Nanobody substitutions against YggX

The target was the Fe(II) trafficking protein YggX from Myxococcota.

Target sequence: MNQARVVQCIKLGEELPGIPFQPLPTEFGKLLFEKVSMQAWQMWLRESPRLINTYRVDLQTAEGRAFLENQMKIFFGFEQGDMADTAWRPPEEG

Starting nanobody, numbered sequentially along the chain: QVQLVESGGGLVQAGGSLRLSCAASGSNFRILDMGWYRQAPGKQREVVATSDYMGYTKYADSVKGRFTISRDNDKNTVDLQMNNLKPEDTADYYCRALVFLDTDEIYYYWGQGTQVTVSS

The two are predicted to dock like this:
Amino acid sequence: MNQARVVQCIKLGEELPGIPFQPLPTEFGKLLFEKVSMQAWQMWLRESPRLINTYRVDLQTAEGRAFLENQMKIFFGFEQGDMADTAWRPPEEG
Amino acid sequence: QVQLVESGGGLVQAGGSLRLSCAASGSNFRILDMGWYRQAPGKQREVVATSDYMGYTKYADSVKGRFTISRDNDKNTVDLQMNNLKPEDTADYYCRALVFLDTDEIYYYWGQGTQVTVSS
């Protein structure tokens, strides 16, 4: 049935249905479960293949996992920073 | 739709090894979690090993040190290397995947299973 556990979504800034399971077994996974809505998680899931493909992320390595986890933290707003560039953009013109 | 197909089961003597493989096929999907479950005759299905979206793994206590799960995200496969097999490992082994569809839906999918028999 409708299991509408709500969270105050750090990414979207409003109360929304949370992720129905803890997405990772780590302390960061607990933060995602507690502070990220299902909608925001889906936004990440739609975007993350671009990062994985662009940077050849190997999730079988600690380095690959650390990179993607850092991008997740920036994406959701747990950490300040710029997301890694996944698509060519024209240089800004002055 | 997503289909999961297991392979690699069979008959093996105690102390031997087998490698199970599970391949996900279909279009317009991403695999989040994958794992192996088993069900022995007269028992409930139990988790054996899982590999989540970030590659973190978990194992049932009864298989730690003997089984190794590995995942290939490019091929959408998950393998289970089973070493030092024991008769109590005899079961039907099932692959399960948590899948993100292009419709933004998330579902679990199961394979049909592959039989492992370990003889003494």
């Amino acid at each position: 049935m409708n299991q509408a556990r709500v969270v105050q979504c750090i990414k979207l800034g409003e109360e929304l249905p949370g992720i129905p399971f803890q997405p990772l077994p780590t302390e960061f996974g607990k933060l995602l479960f507690e502070k990220v809505s299902m909608q925001a998680w889906q936004m990440w899931l739609r975007e993350s293949p671009r990062l994985i493909n662009t940077y050849r992320v190997d999730l079988q390595t600690a380095e690959g996992r650390a990179f993607l986890e850092n991008q997740m933290k920036i994406f959701f707003g747990f950490e300040q920073g710029d997301m890694a560039d996944t698509a060519w953009r024209p240089p800004e013109e002055g | 739709q997503v289909q999961l197909v297991e392979s690699g089961g069979g008959l093996v003597q105690a102390g031997g090894s087998l490698r199970l493989s599970c391949a996900a096929s279909g279009s317009n999907f991403r695999i989040l979690d994958m794992g192996w479950y088993r069900q022995a005759p007269g028992k409930q299905r139990e988790v054996v090993a899982t590999s989540d979206y970030m590659g973190y793994t978990k194992y049932a206590d009864s298989v730690k040190g003997r089984f190794t799960i590995s995942r290939d995200n490019d091929k959408n496969t998950v393998d289970l290397q089973m070493n030092n097999l024991k008769p109590e490992d005899t079961a039907d082994y099932y692959c399960r995947a948590l899948v993100f569809l292009d419709t933004d839906e998330i579902y679990y999918y199961w394979g049909q299973g592959t039989q492992v028999t370990v003889s003494s």

All structures and binding effects described here were computed, and none was measured.

Trial 1. The binder received aspartate in place of Tyr53 (CDR2) and tyrosine in place of Phe100 (CDR3). Tyr53 had hydrogen-bonded to target Trp44 and rested on Leu45, while Phe100 lay against target Gln42, Leu45 and Arg46. The pair was a large predicted loss for binding. No reliable complex emerged. Both changes added polarity beside a helical leucine, but their effects could not be separated.

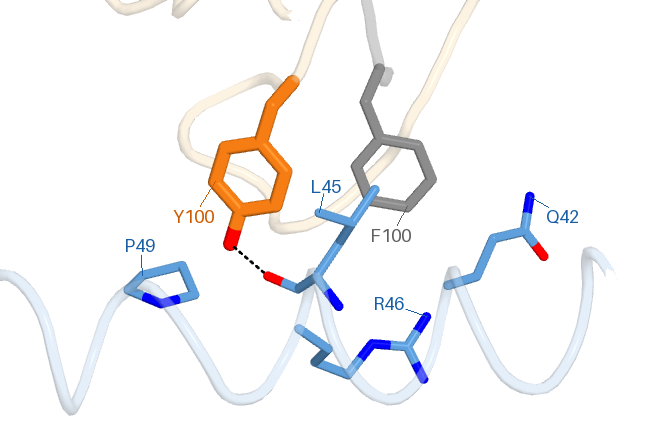
Tyrosine in place of Phe100 near target Gln42, Leu45, Arg46 and Pro49, with the old side chain gray, the new one orange and target residues blue. The close-ups each come from a single predicted structure, whose polar contacts are dashed; a bond that most other predictions lack is treated as absent in the text.

Trial 2. Tyrosine went in place of binder Met54 (CDR2), which had nestled among target Leu24, Arg65, Leu68, Glu69 and Met72. Per the model, this probably lowered affinity sharply. The variant could not be placed with confidence, suggesting that a rigid ring did not fit where flexible methionine had.

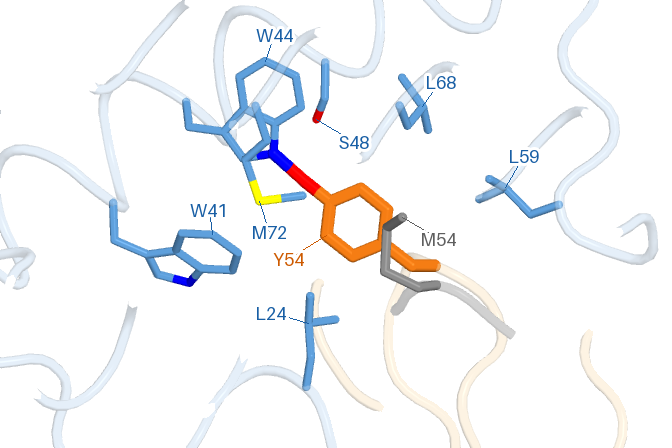
Tyrosine in place of Met54, with target Leu24, Trp41, Trp44, Leu68 and Met72 among the residues drawn.

Trial 3. Serine went in place of binder Asp33 (CDR1), which had no stable contact with the target. The substitution was predicted to be about neutral for binding and was not kept. Serine also stayed clear of the target, although binder Tyr56 picked up target Leu24.

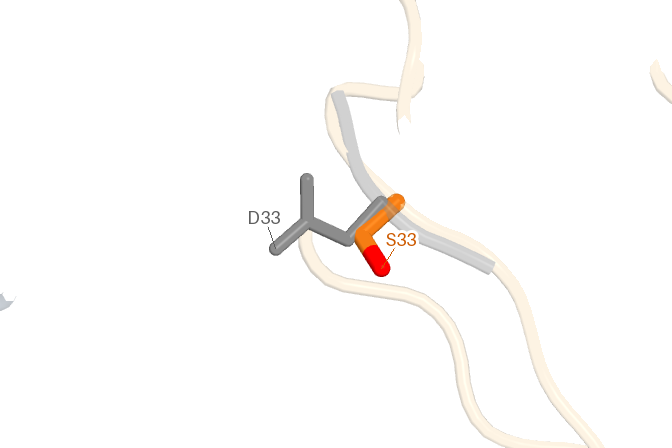
Serine in place of Asp33, with no target residue near enough to draw.

Trial 4. The binder received tyrosine in place of Phe100 and valine in place of Ile106, both in CDR3. Phe100 had covered target Gln42, Leu45 and Arg46, and Ile106 had touched target Met38. With both changes, the complex was expected to be less stable. Its arrangement was uncertain, and the added hydroxyl, the shorter side chain or both could have been responsible.

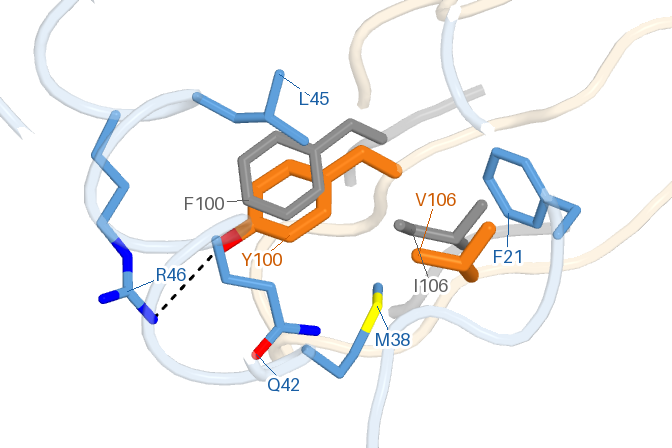
Tyrosine in place of Phe100 and valine in place of Ile106, near target Phe21, Met38, Gln42, Leu45 and Arg46.

Trial 5. Alanine alone went in place of binder Ile106, the neighbor of target Met38. This was a loss for binding in the prediction. No dependable pose was found. Alanine was presumably too short to continue the hydrophobic contact with the methionine.

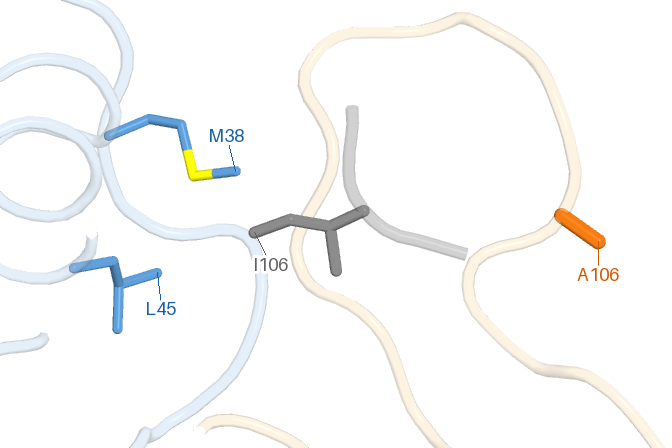
Alanine in place of Ile106, overlaid on the earlier pose near target Met38 and Leu45.

Trial 6. Tyrosine went in place of binder Gly55 (CDR2), which had only grazed target Leu59 and Arg65. The model indicated that this probably boosted affinity, and the variant became the working design. Tyr55 settled against the target loop at Leu59 and Gln60, and binder Tyr53 gained packing against target Trp44. The new side chain likely covered surface that glycine had left open.

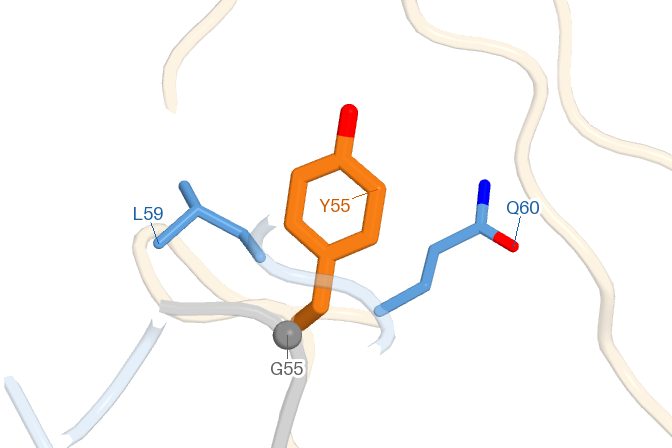
Tyrosine in place of Gly55, beside target Leu59 and Gln60.

Trial 7. Alanine went in place of binder Phe100, which in the working design leaned on target Gln42 and Leu45. The substitution was computed to be strongly unfavorable for binding. The model gave no trustworthy complex. A methyl group probably could not replace the broad nonpolar face that the ring had laid on the helix.

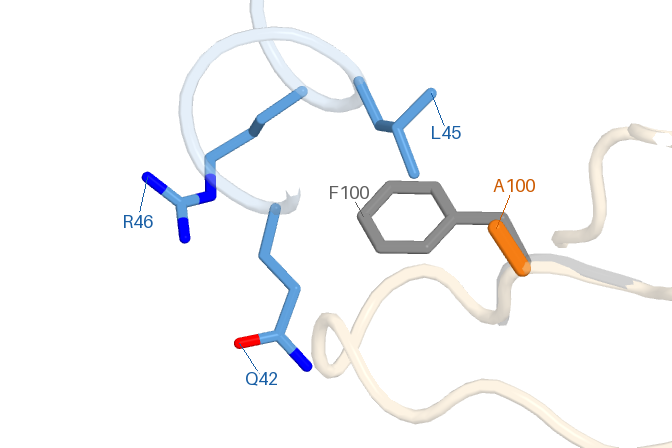
Alanine in place of Phe100, overlaid on the earlier pose near target Gln42, Leu45 and Arg46.

Trial 8. The binder received glutamate in place of Met54 and glutamine in place of Asp104 (CDR3). Met54 had sat among target Leu24, Leu59, Arg65, Leu68, Glu69 and Met72. Asp104 had formed a salt bridge with target Arg46 and a backbone hydrogen bond with Gln42. With this pair, the complex was expected to be much less stable. No convincing pose remained. Putting a charge in a largely greasy pocket and removing a salt bridge were both plausible causes, and neither was isolated.

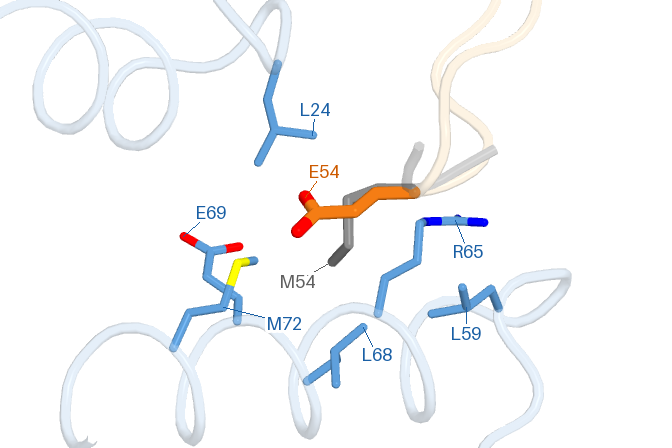
Glutamate in place of Met54, overlaid on the earlier pose among target Leu24, Leu59, Arg65, Leu68, Glu69 and Met72.

Trial 9. Serine went in place of binder Tyr53 and tryptophan in place of Tyr56, both in CDR2. Tyr53 had lain against target Leu24, Trp41, Trp44 and Leu45, hydrogen-bonding to Trp44 and Ser48. Tyr56 had touched target Pro25, Thr26 and Arg65. Together they were a large modelled loss for binding. The binder's placement became unreliable. Serine may have left a cavity, or tryptophan may have crowded its site.

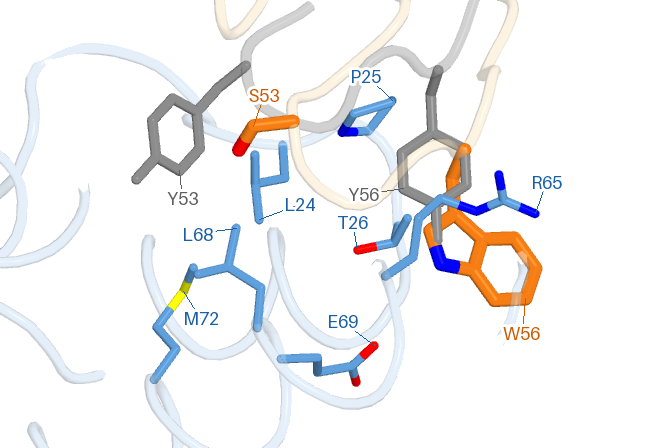
Serine in place of Tyr53 and tryptophan in place of Tyr56, with target residues including Leu24, Pro25, Thr26 and Arg65.

Trial 10. Phenylalanine went in place of binder Tyr108 (CDR3), which had no lasting target contact. According to the model, this probably left affinity about unchanged, and it was not adopted. Phe108 made no lasting contact either, so the hydroxyl seemed to matter little.

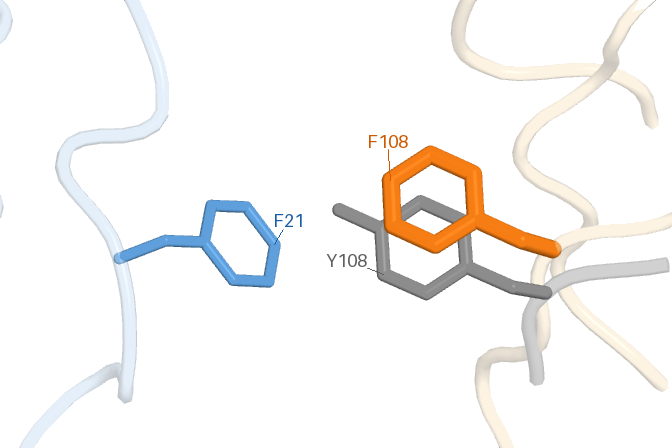
Phenylalanine in place of Tyr108, with target Phe21.

Trial 11. Phenylalanine went in place of binder Leu32 (CDR1), which had rested on target Leu45. The substitution was predicted to be unfavorable for binding. The ring met target Phe21 instead of Leu45. It may have been too bulky for the leucine's spot, and the new aromatic contact apparently did not compensate.

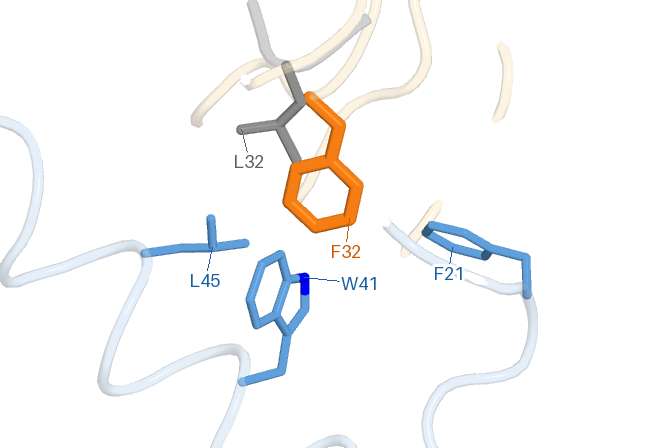
Phenylalanine in place of Leu32, near target Phe21, Trp41 and Leu45.

Trial 12. Asparagine went in place of binder Tyr55, which had covered target Leu59 and Gln60. The complex was expected to be about as stable as before, and tyrosine stayed. Asn55 touched only Leu59. Binder Arg30 gained a hydrogen bond to target Ser48, binder Asp102 a backbone hydrogen bond with Arg46, and binder Ile106 a contact with Trp41. These may have offset the loss of packing between binder Tyr53 and target Trp41, and between binder Phe100 and target Gln42.

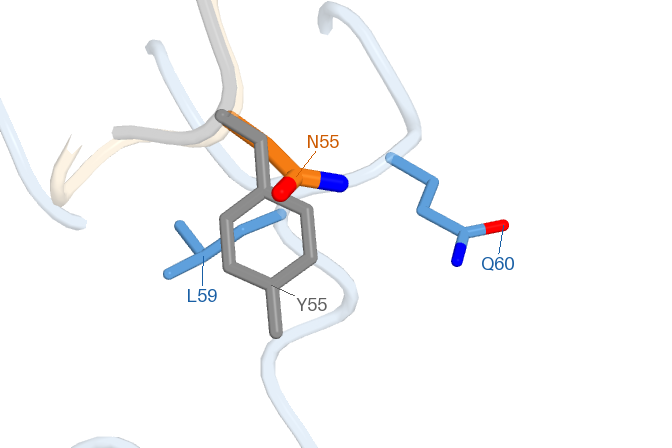
Asparagine in place of Tyr55, beside target Leu59 and Gln60.

Trial 13. Valine went in place of the same binder Tyr55, next to target Leu59 and Gln60. This was a computed loss for binding. Like asparagine, valine reached only Leu59, so losing Gln60 could not alone explain the result. Binder Phe100 gained target Pro20, Phe21 and Met38, while binder Arg30 and Leu32 let go of target Leu45, and Arg30 also left Pro49. Valine's branching close to the backbone may have strained the loop and shifted the binder.

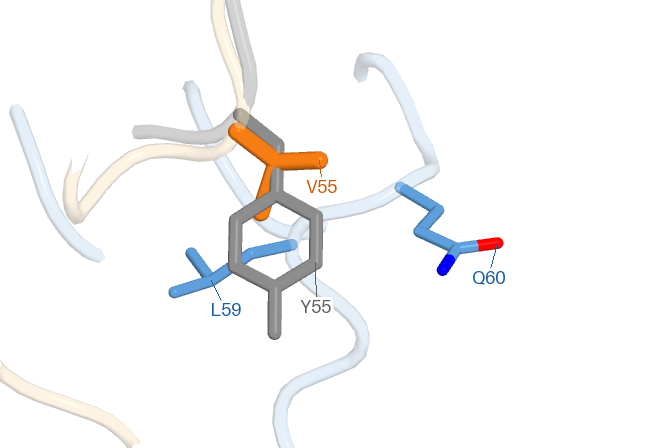
Valine in place of Tyr55, beside target Leu59 and Gln60.

Trial 14. Serine again went in place of binder Asp33, still clear of the target, this time with Tyr55 present. Per the model, it probably raised affinity, and the variant became the working design. Ser33 made no stable contact, and binder Phe100 lost target Gln42. The contacts explained neither the gain nor the difference from trial 3.

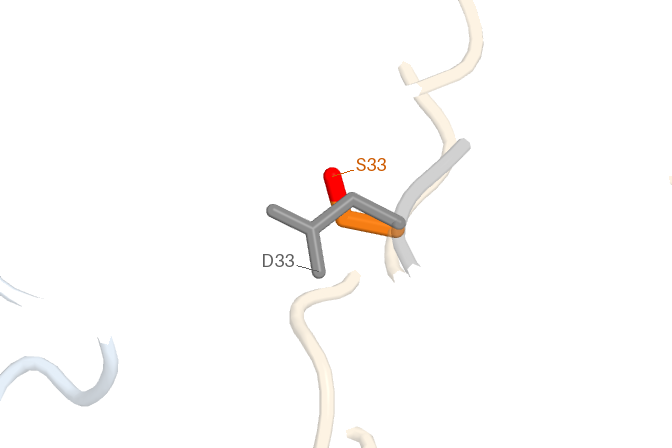
Serine in place of Asp33, with no target residue within drawing range.

Trial 15. Serine went in place of binder Thr103 (CDR3), which did not consistently touch the target. The change was predicted to be roughly neutral for binding and was set aside. Serine made no consistent contact either, so the missing methyl group probably had little role.

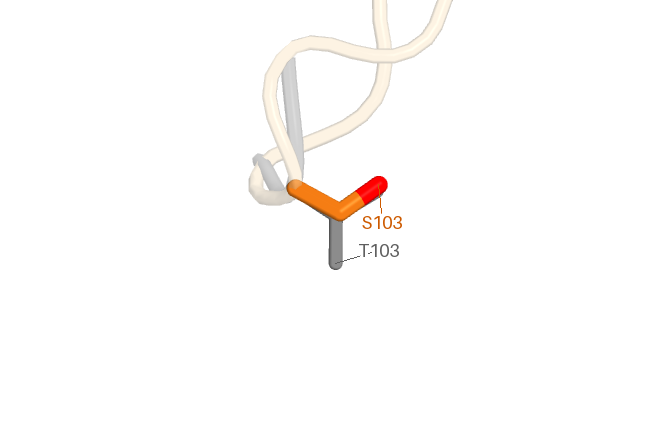
Serine in place of Thr103, with no target residue close enough to show.

Trial 16. The binder received phenylalanine in place of Tyr55 and leucine in place of Tyr107 (CDR3). Tyr55 had lain on target Leu59 and Gln60, whereas Tyr107 had no regular target partner. With both, the complex was expected to be more stable, and this became the working design. Phe55 kept the same partners without a hydroxyl, Leu107 stayed off the target, and binder Ile106 gained target Leu45. That extra hydrophobic contact may have helped, but neither substitution could be credited alone.

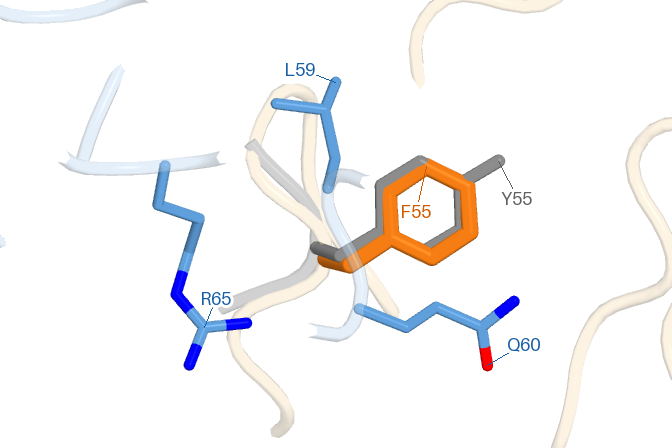
Phenylalanine in place of Tyr55, near target Leu59, Gln60 and Arg65.

Trial 17. Aspartate went in place of binder Leu98 (CDR3), which had touched target Phe21. It was about binding-neutral in the prediction, and leucine was retained. Asp98 had no stable target contact, while binder Phe100 regained target Gln42. The Phe21 contact therefore seemed dispensable, or its loss was offset.

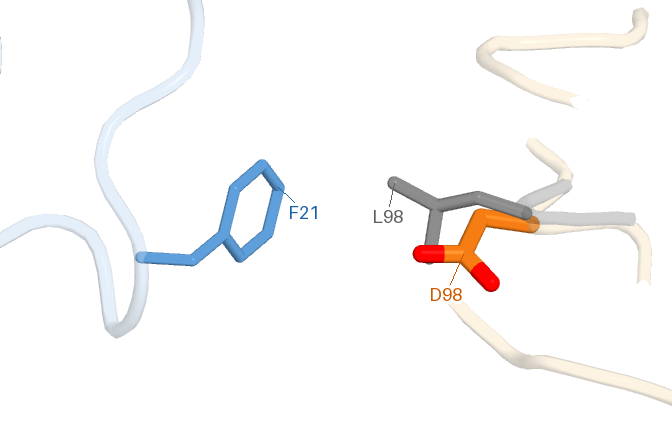
Aspartate in place of Leu98, with target Phe21.

The best design overall came from trial 16, with serine in place of Asp33, phenylalanine in place of Gly55 and leucine in place of Tyr107. It was predicted to bind far better than the starting nanobody, with moderate confidence in the modelled interface.

Final sequence: QVQLVESGGGLVQAGGSLRLSCAASGSNFRILSMGWYRQAPGKQREVVATSDYMFYTKYADSVKGRFTISRDNDKNTVDLQMNNLKPEDTADYYCRALVFLDTDEILYYWGQGTQVTVSS

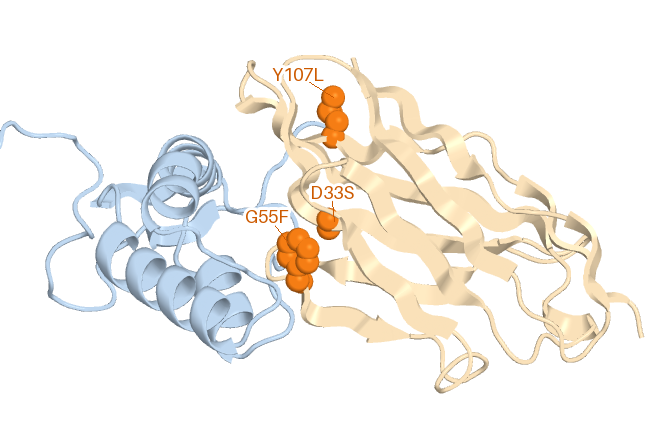
The final complex, with the target pale blue, the binder pale orange and side chains that differ from the start shown as orange spheres.

The predictions favored a mainly hydrophobic interface carried by CDR2 and CDR3. In CDR2, they favored flexible, nonpolar Met54 against target Leu24, Arg65, Leu68 and Glu69, and an aromatic ring at binder position 55 over target Leu59 and Gln60, although asparagine did about as well as tyrosine there. Around target Leu45, they favored the binder's medium-sized Leu32, aromatic Phe100 and aliphatic Ile106, which also reached target Met38.

The best design also kept binder Tyr53 hydrogen-bonded to target Trp44, Tyr56 on target Pro25, Thr26 and Arg65, and acidic Asp104 paired with target Arg46. These were changed only in pairs, all predicted to be harmful, so their individual importance remained uncertain. Binder positions 98, 103 and 108 tolerated the substitutions tried, and serine at 33 helped only after position 55 had been filled. The predictions argued against tyrosine at binder position 54, phenylalanine at 32, valine at 55, and trimming Phe100 or Ile106 to alanine.